Client: The target is mitochondrial cytochrome c oxidase subunit 6 from Neurospora crassa: SEHHEETFEEFTARYEKEFDAVQDVFELQRNLNNAFAYDLVPSPSVLAAALKAARRVNDFPTAVRVFEGIKAKVENKGQYEQYLAELKPLREELGITLKEDLYPEEAN

The starting design is a 90-residue minibinder: MSRRRREQLAELRRILEEAIAAVRASPRRDNPDVQEFLRALEAALERGVPPEPEVARRIRRLFNRYQILMPKEAPERAGNFLFALRRAMQ

Predicted structure:
């Protein structure tokens, strides 16, 4: 039998499951670190699951880290702003406030 | 080039063909970001895999722009190409 390399589809399904199963802050942070170890931004479904997990365990600093992880992976500020815009409805539903919302350095 | 490398690149080309088909079938296909990503994938197929490192980096950037626009499962085939491409360029 041959070694099977995890596909993007399998990676996505795995982390959706892992984040859905998160029961505490330690599990949340561990899964976040592992999902962002790759040099691609996780799928929108994984990002959504991570944000929901953060809300479920009431760890809002770690929810902010999801966006910091996206920022570190994107090629430029414009791409990051696209992610912010597309995830804004979910972020607002979950009550997550970002640093950029509080300290709009670019606006000043 | 070794037999294993030839087989890897043939598989990468096949996965790229699947990614192109999936992007062509994507919702929001007329969106400029989706079209730009599609054109980059089509150009890579025409020129041969793997593309040069700078082209591979651009394809990754365009994938991120494509991915965030898509519903849940739609980017999976294109993402599979990005994973396979990363391996082929190591």
């Amino acid at each position: 039998s041959e070694h099977h390399e995890e596909t993007f589809e399998e990676f996505t399904a795995r982390y959706e499951k892992e984040f859905d199963a998160v029961q505490d802050v330690f599990e949340l942070q561990r899964n976040l670190n592992n999902a962002f170890a790759y040099d691609l931004v996780p799928s929108p479904s994984v990002l959504a699951a991570a944000l929901k997990a953060a809300r479920r365990v009431n760890d809002f600093p770690t929810a902010v880290r999801v966006f910091e992880g996206i920022k570190a992976k994107v090629e430029n500020k414009g791409q990051y702003e696209q992610y912010l815009a597309e995830l804004k409805p979910l972020r607002e539903e979950l009550g997550i406030t970002l640093k950029e919302d509080l300290y709009p350095e670019e606006a000043n | 080039m070794s037999r294993r490398r030839r087989e890897q690149l043939a598989e990468l080309r096949r996965i790229l063909e699947e990614a192109i088909a999936a992007v062509r079938a994507s919702p929001r296909r007329d969106n400029p970001d989706v079209q730009e990503f599609l054109r980059a994938l089509e150009a890579a197929l025409e020129r041969g895999v793997p593309p040069e490192p700078e082209v591979a980096r651009r394809i990754r950037r365009l994938f991120n722009r494509y991915q965030i626009l898509m519903p849940k499962e739609a980017p999976e085939r294109a993402g599979n190409f990005l994973f396979a491409l990363r391996r082929a360029m190591q």

How does it sit?

Consultant: Every structure and binding effect here is computed, not measured. Binder helix 3 runs across target L40, V41, P44, Q79 and Y83, while helix 4 covers the target's N-terminal stretch. The binder's F63 and F83 both rest against target F8 and L40, and its R87 forms a salt bridge with target E5.

Client: What does R57Y do in helix 3?

Consultant: Predicted binding is about the same. Neither arginine nor tyrosine keeps steady contact with the target, and the start remains the working design.

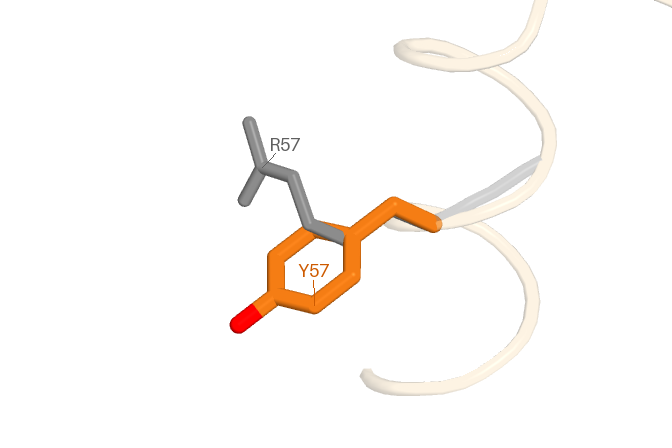
R57Y, with the old side chain gray and the new orange; target residues, blue in close-ups, are too distant to appear here. Dashes in these pictures mark polar contacts in a single prediction; the text counts only contacts that most of the models share.

Client: And K72L, in helix 4?

Consultant: The calculation disfavors it. Lysine lies against target S45; leucine adds target P44 and a backbone hydrogen bond with S45. However, binder I68, L82 and F83 each lose a contact, which may outweigh the local gain.

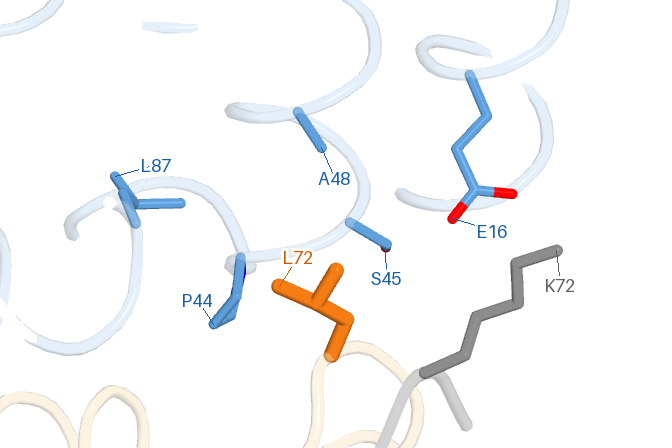
K72L with target E16, P44 and S45.

Client: What about F83W, in the same helix?

Consultant: The modelled interface is no better or worse. Tryptophan keeps phenylalanine's contacts with target T7, F8, F11, Y38 and L40 and hydrogen-bonds to the E6 backbone, while some helix 3 contacts lapse. The larger ring seems to fit, but it isn't kept.

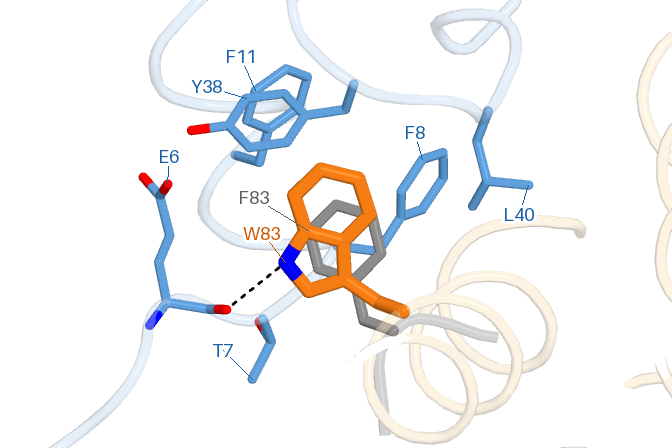
F83W among target E6, F8, F11, Y38 and L40.

Client: How do R65S and I68V in helix 3 fare together with K72E?

Consultant: Predicted binding is stronger, and this candidate becomes the working design. Where arginine leans on target Q79, the small serine hydrogen-bonds to both Q79 and Q82. Valine retains isoleucine's contacts with target Q82, Y83 and E86 but drops P44. Glutamate hydrogen-bonds to target S45, though it sits near the similarly charged E16. No single replacement can take the credit.

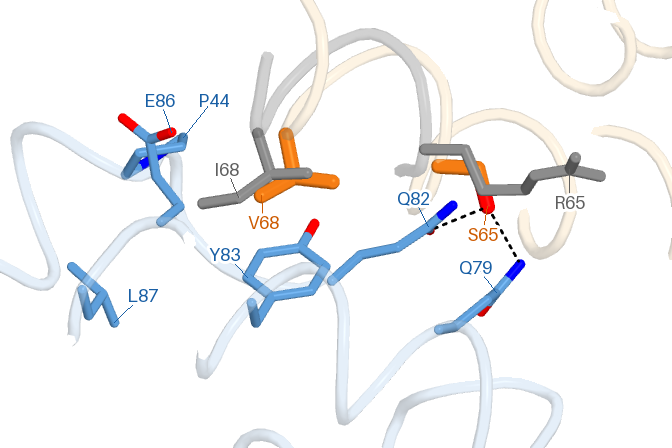
I68V and R65S with target P44, Q79, Q82, Y83 and E86.

Client: What if E72K then restores the lysine?

Consultant: Predicted binding hardly moves, so glutamate stays. Lysine turns the repulsion with target E16 into a salt bridge and still touches S45, but binder F63 and S65 each lose a contact. This suggests the preceding gain owes more to the helix 3 pair.

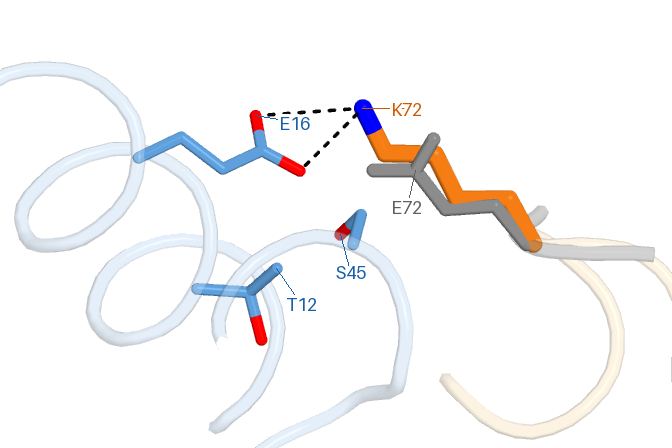
E72K with target T12, E16 and S45.

Client: And D33Q, in helix 2?

Consultant: The calculation is indifferent. Aspartate and glutamine both hydrogen-bond to target Q82, so the charge seems unnecessary for that contact. The working design keeps aspartate.

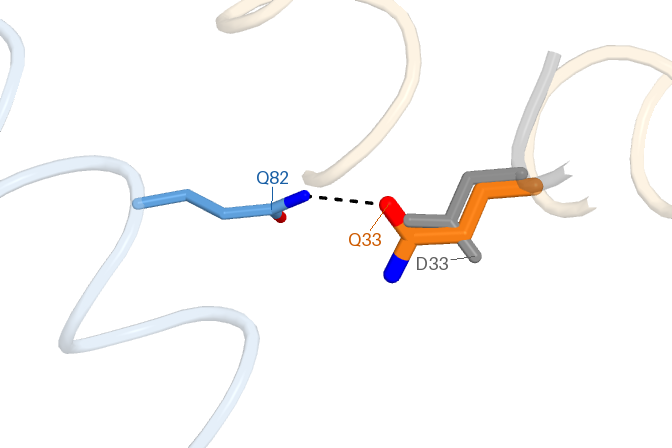
D33Q beside target Q82.

Client: What happens with N64W, Q67V and V68I, all in helix 3?

Consultant: The modelled interface deteriorates sharply, and no reliable pose emerges. In the working design, binder N64 hydrogen-bonds to target Q79 and Y83, while binder Q67 bonds to target Y83 and the backbone of V41 and S43. Valine's side chain cannot make such bonds, and tryptophan is much bulkier than asparagine. Losing the amides is a plausible cause, but the three effects cannot be separated.

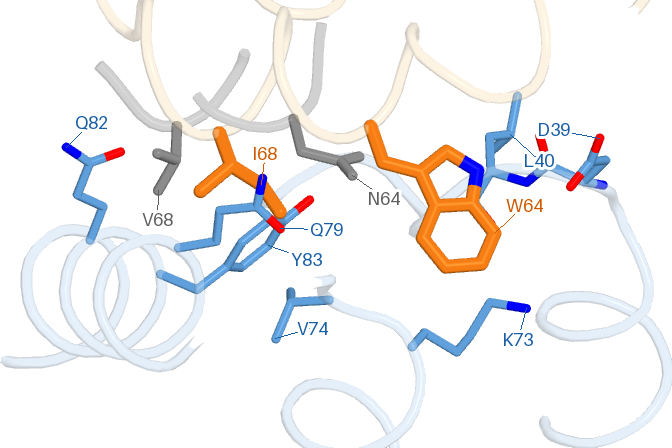
N64W and V68I with target D39, L40, Q79, Q82 and Y83.

Client: How about D33N with G79F, in helices 2 and 4?

Consultant: Predicted binding is far weaker. Asparagine loses aspartate's bond to target Q82. Glycine only grazes target F8, whereas phenylalanine presses against F8, F11 and L40, and the binder's F63 loses its hold on F8. The new ring may crowd an occupied patch, though D33N could share the blame.

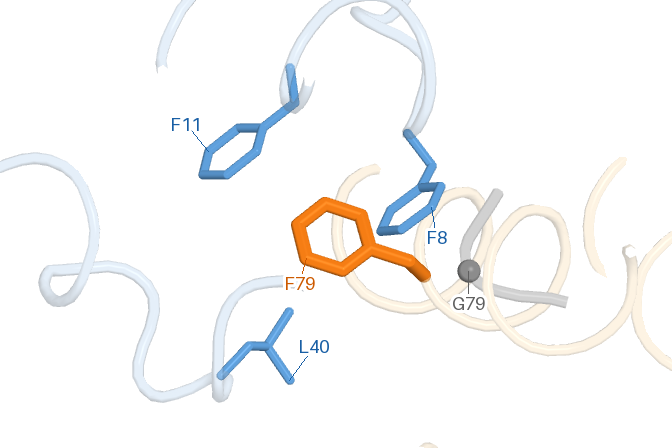
G79F with target F8, F11 and L40.

Client: And R61K with L62Y, in helix 3?

Consultant: That pair is expected to hurt badly. Arginine's salt bridge with target E75 and backbone bond to Q79 give way to a lysine bond with the target's A72 backbone. Tyrosine settles against target E75, where leucine had only brushed Q79. The whole binder shifts, losing contacts with target L40 and F8, so the damage appears to spread well beyond these positions.

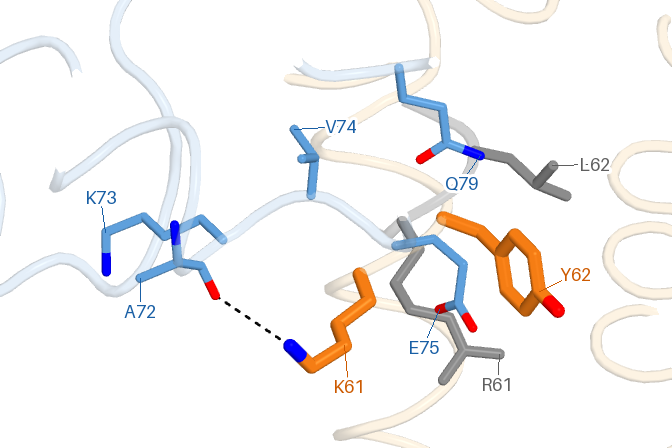
R61K and L62Y with target A72, E75 and Q79.

Client: What do S65R and L69R do?

Consultant: They leave predicted binding roughly level and aren't carried forward. Binder R65 trades serine's hydrogen bonds for a salt bridge with target E75 and packing against Q79. Binder R69 meets target Q82 more fully than leucine does. Hydrogen bonds elsewhere come and go, so gains and losses may cancel.

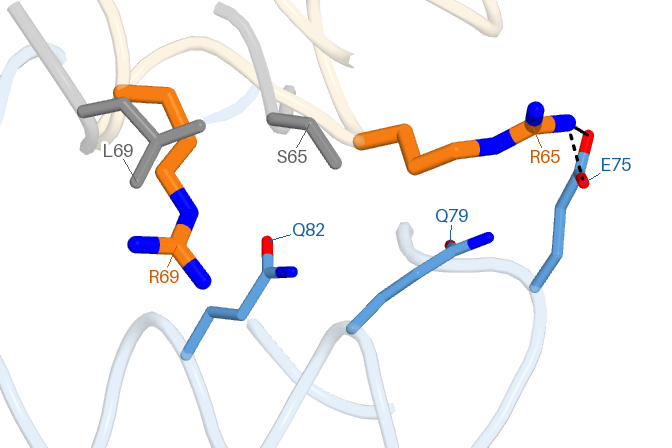
S65R and L69R with target E75, Q79 and Q82.

Client: What about A40V, V68I and N80A, across helices 2 to 4?

Consultant: This candidate is strongly disfavored by the calculation, which cannot place it with confidence. In the working design, A40 has no lasting target contact, V68 lies against target Q82, Y83 and E86, and N80 hydrogen-bonds to the backbone of target F8 and E9. The starting design docks with I68, so I suspect the lost amide, although valine at 40 could disturb the binder's own packing.

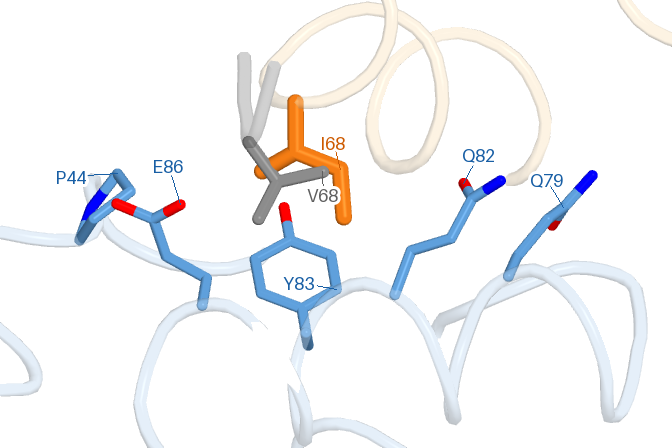
V68I with target P44, Q82, Y83 and E86.

Client: And D33F, N64L and F83I?

Consultant: Together they are predicted to diminish binding. Binder F33 loses the hydrogen bond to target Q82. Leucine touches target V41, E75 and Q79 but lacks asparagine's bonds. Isoleucine keeps target Y38 and L40 while giving up T7, F8 and F11. Any of these losses might contribute.

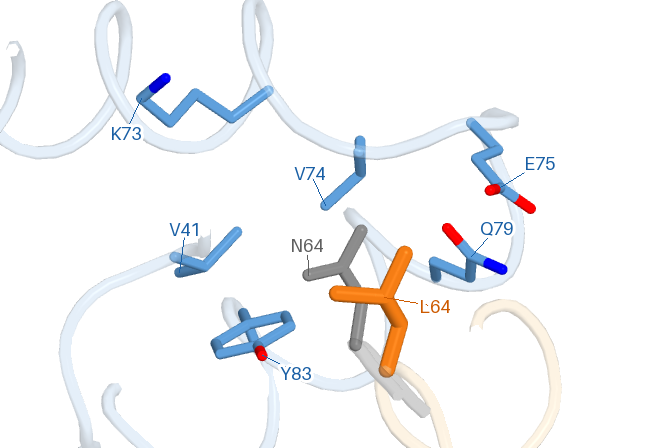
N64L with target V41, E75, Q79 and Y83.

Client: How does R47E in helix 2 do with E76L in helix 4?

Consultant: The modelled interface improves, making this the working design. Binder position 47 has no steady target contact either way. At 76, glutamate sits against target E9, acid beside acid; leucine removes that repulsion and packs against F8, E9 and T12. That is the likelier explanation, though it isn't isolated, and binder R28 also gains a salt bridge with target E86.

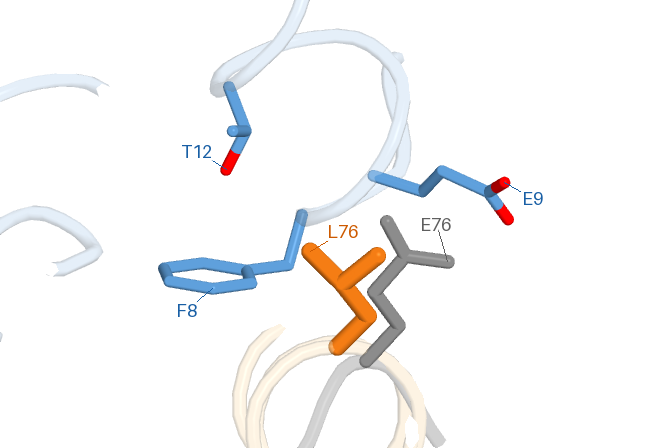
E76L with target F8, E9 and T12.

Client: What of R4K in helix 1, R60N in helix 3, and F83V?

Consultant: Predicted binding is essentially unchanged, so the working design stands. Binder position 4 makes no steady contact. Asparagine loses arginine's salt bridge with target D39 and scarcely reaches D39 or L40. Valine retains only target F8 and Y38, while binder R86 gains a hydrogen bond to Y38. The contacts don't explain why the losses cost so little.

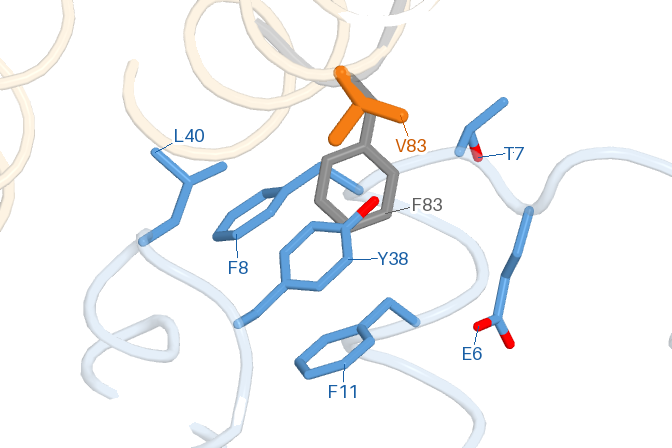
F83V with target F8, F11, Y38 and L40.

Client: And E72Y with F83L?

Consultant: Predicted binding is weaker. Tyrosine escapes the repulsion with target E16, lies against P44 and S45, and hydrogen-bonds to E86, but binder R28 loses its bridge to that glutamate. Leucine gives up target T7 and F11. Since a candidate with valine at binder position 83 holds level, losing the ring isn't an obvious explanation.

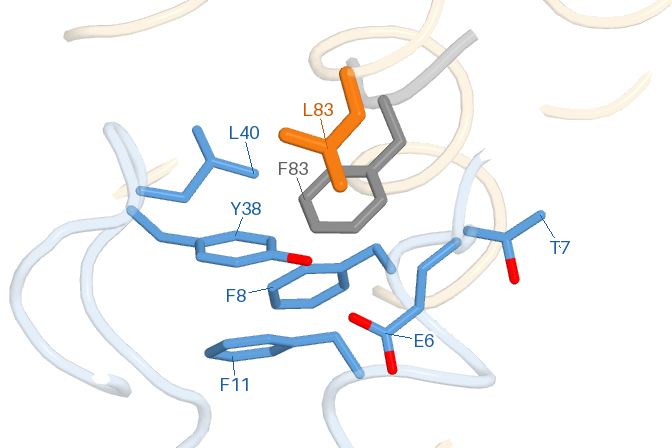
F83L with target T7, F8, F11, Y38 and L40.

Client: What does P75I do in helix 4?

Consultant: It is predicted to boost binding, and it is kept. Proline only skims target F8, while isoleucine packs against both F8 and P44, with no contacts changing elsewhere. It probably fills a nonpolar gap, and may also suit the helix better.

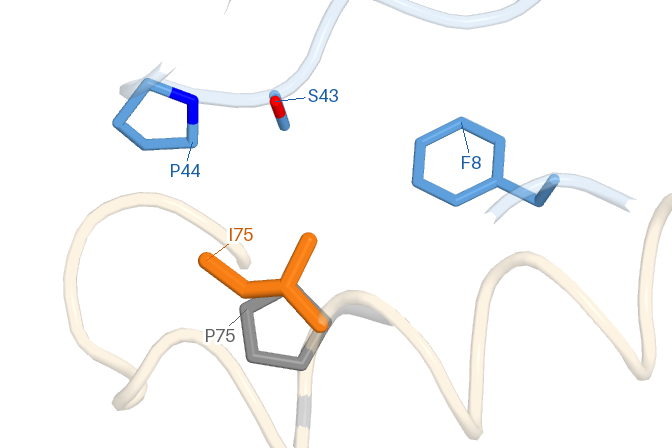
P75I with target F8, S43 and P44.

Client: Which design ranks highest overall?

Consultant: The one carrying R47E, R65S, I68V, K72E, P75I and E76L. Its interface is modelled with confidence, and its predicted binding is far stronger than the start's. Its sequence is: MSRRRREQLAELRRILEEAIAAVRASPRRDNPDVQEFLRALEAALEEGVPPEPEVARRIRRLFNSYQVLMPEEAILRAGNFLFALRRAMQ

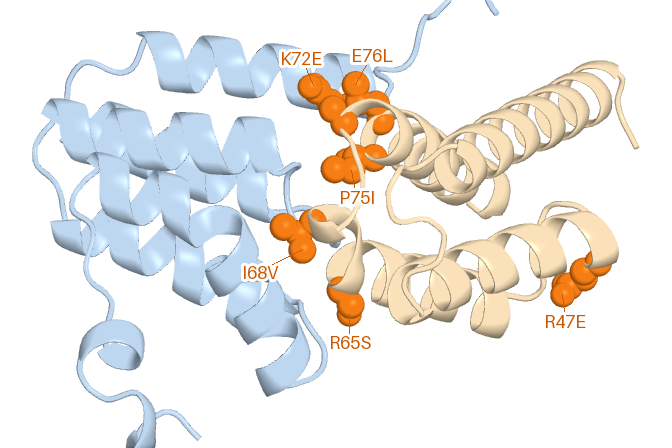
The final complex, with the target pale blue, the binder pale orange and side chains that differ from the start as orange spheres.

Client: So what does this target want from a binder?

Consultant: The predictions favor nonpolar coverage of target F8, L40 and P44, supplied by binder F63, I75, L76, L82 and F83. Isoleucine at 75 has the clearest individual support, while 83 tolerates tryptophan and, in one combination, valine.

Around that patch, they favor keeping the binder's amides N64, Q67 and N80, which hydrogen-bond to the target backbone, and the small S65 and V68 together against the target's Q79 to E86 stretch. Binder R28, R61, R77 and R87 pair with target E86, E75, E9 and E5, although an extra salt bridge doesn't always help.

The calculation disfavors leucine at binder position 72, and combinations that strip those amides or put aromatic bulk at 62 or 79. An acid facing target E9 is probably best avoided too.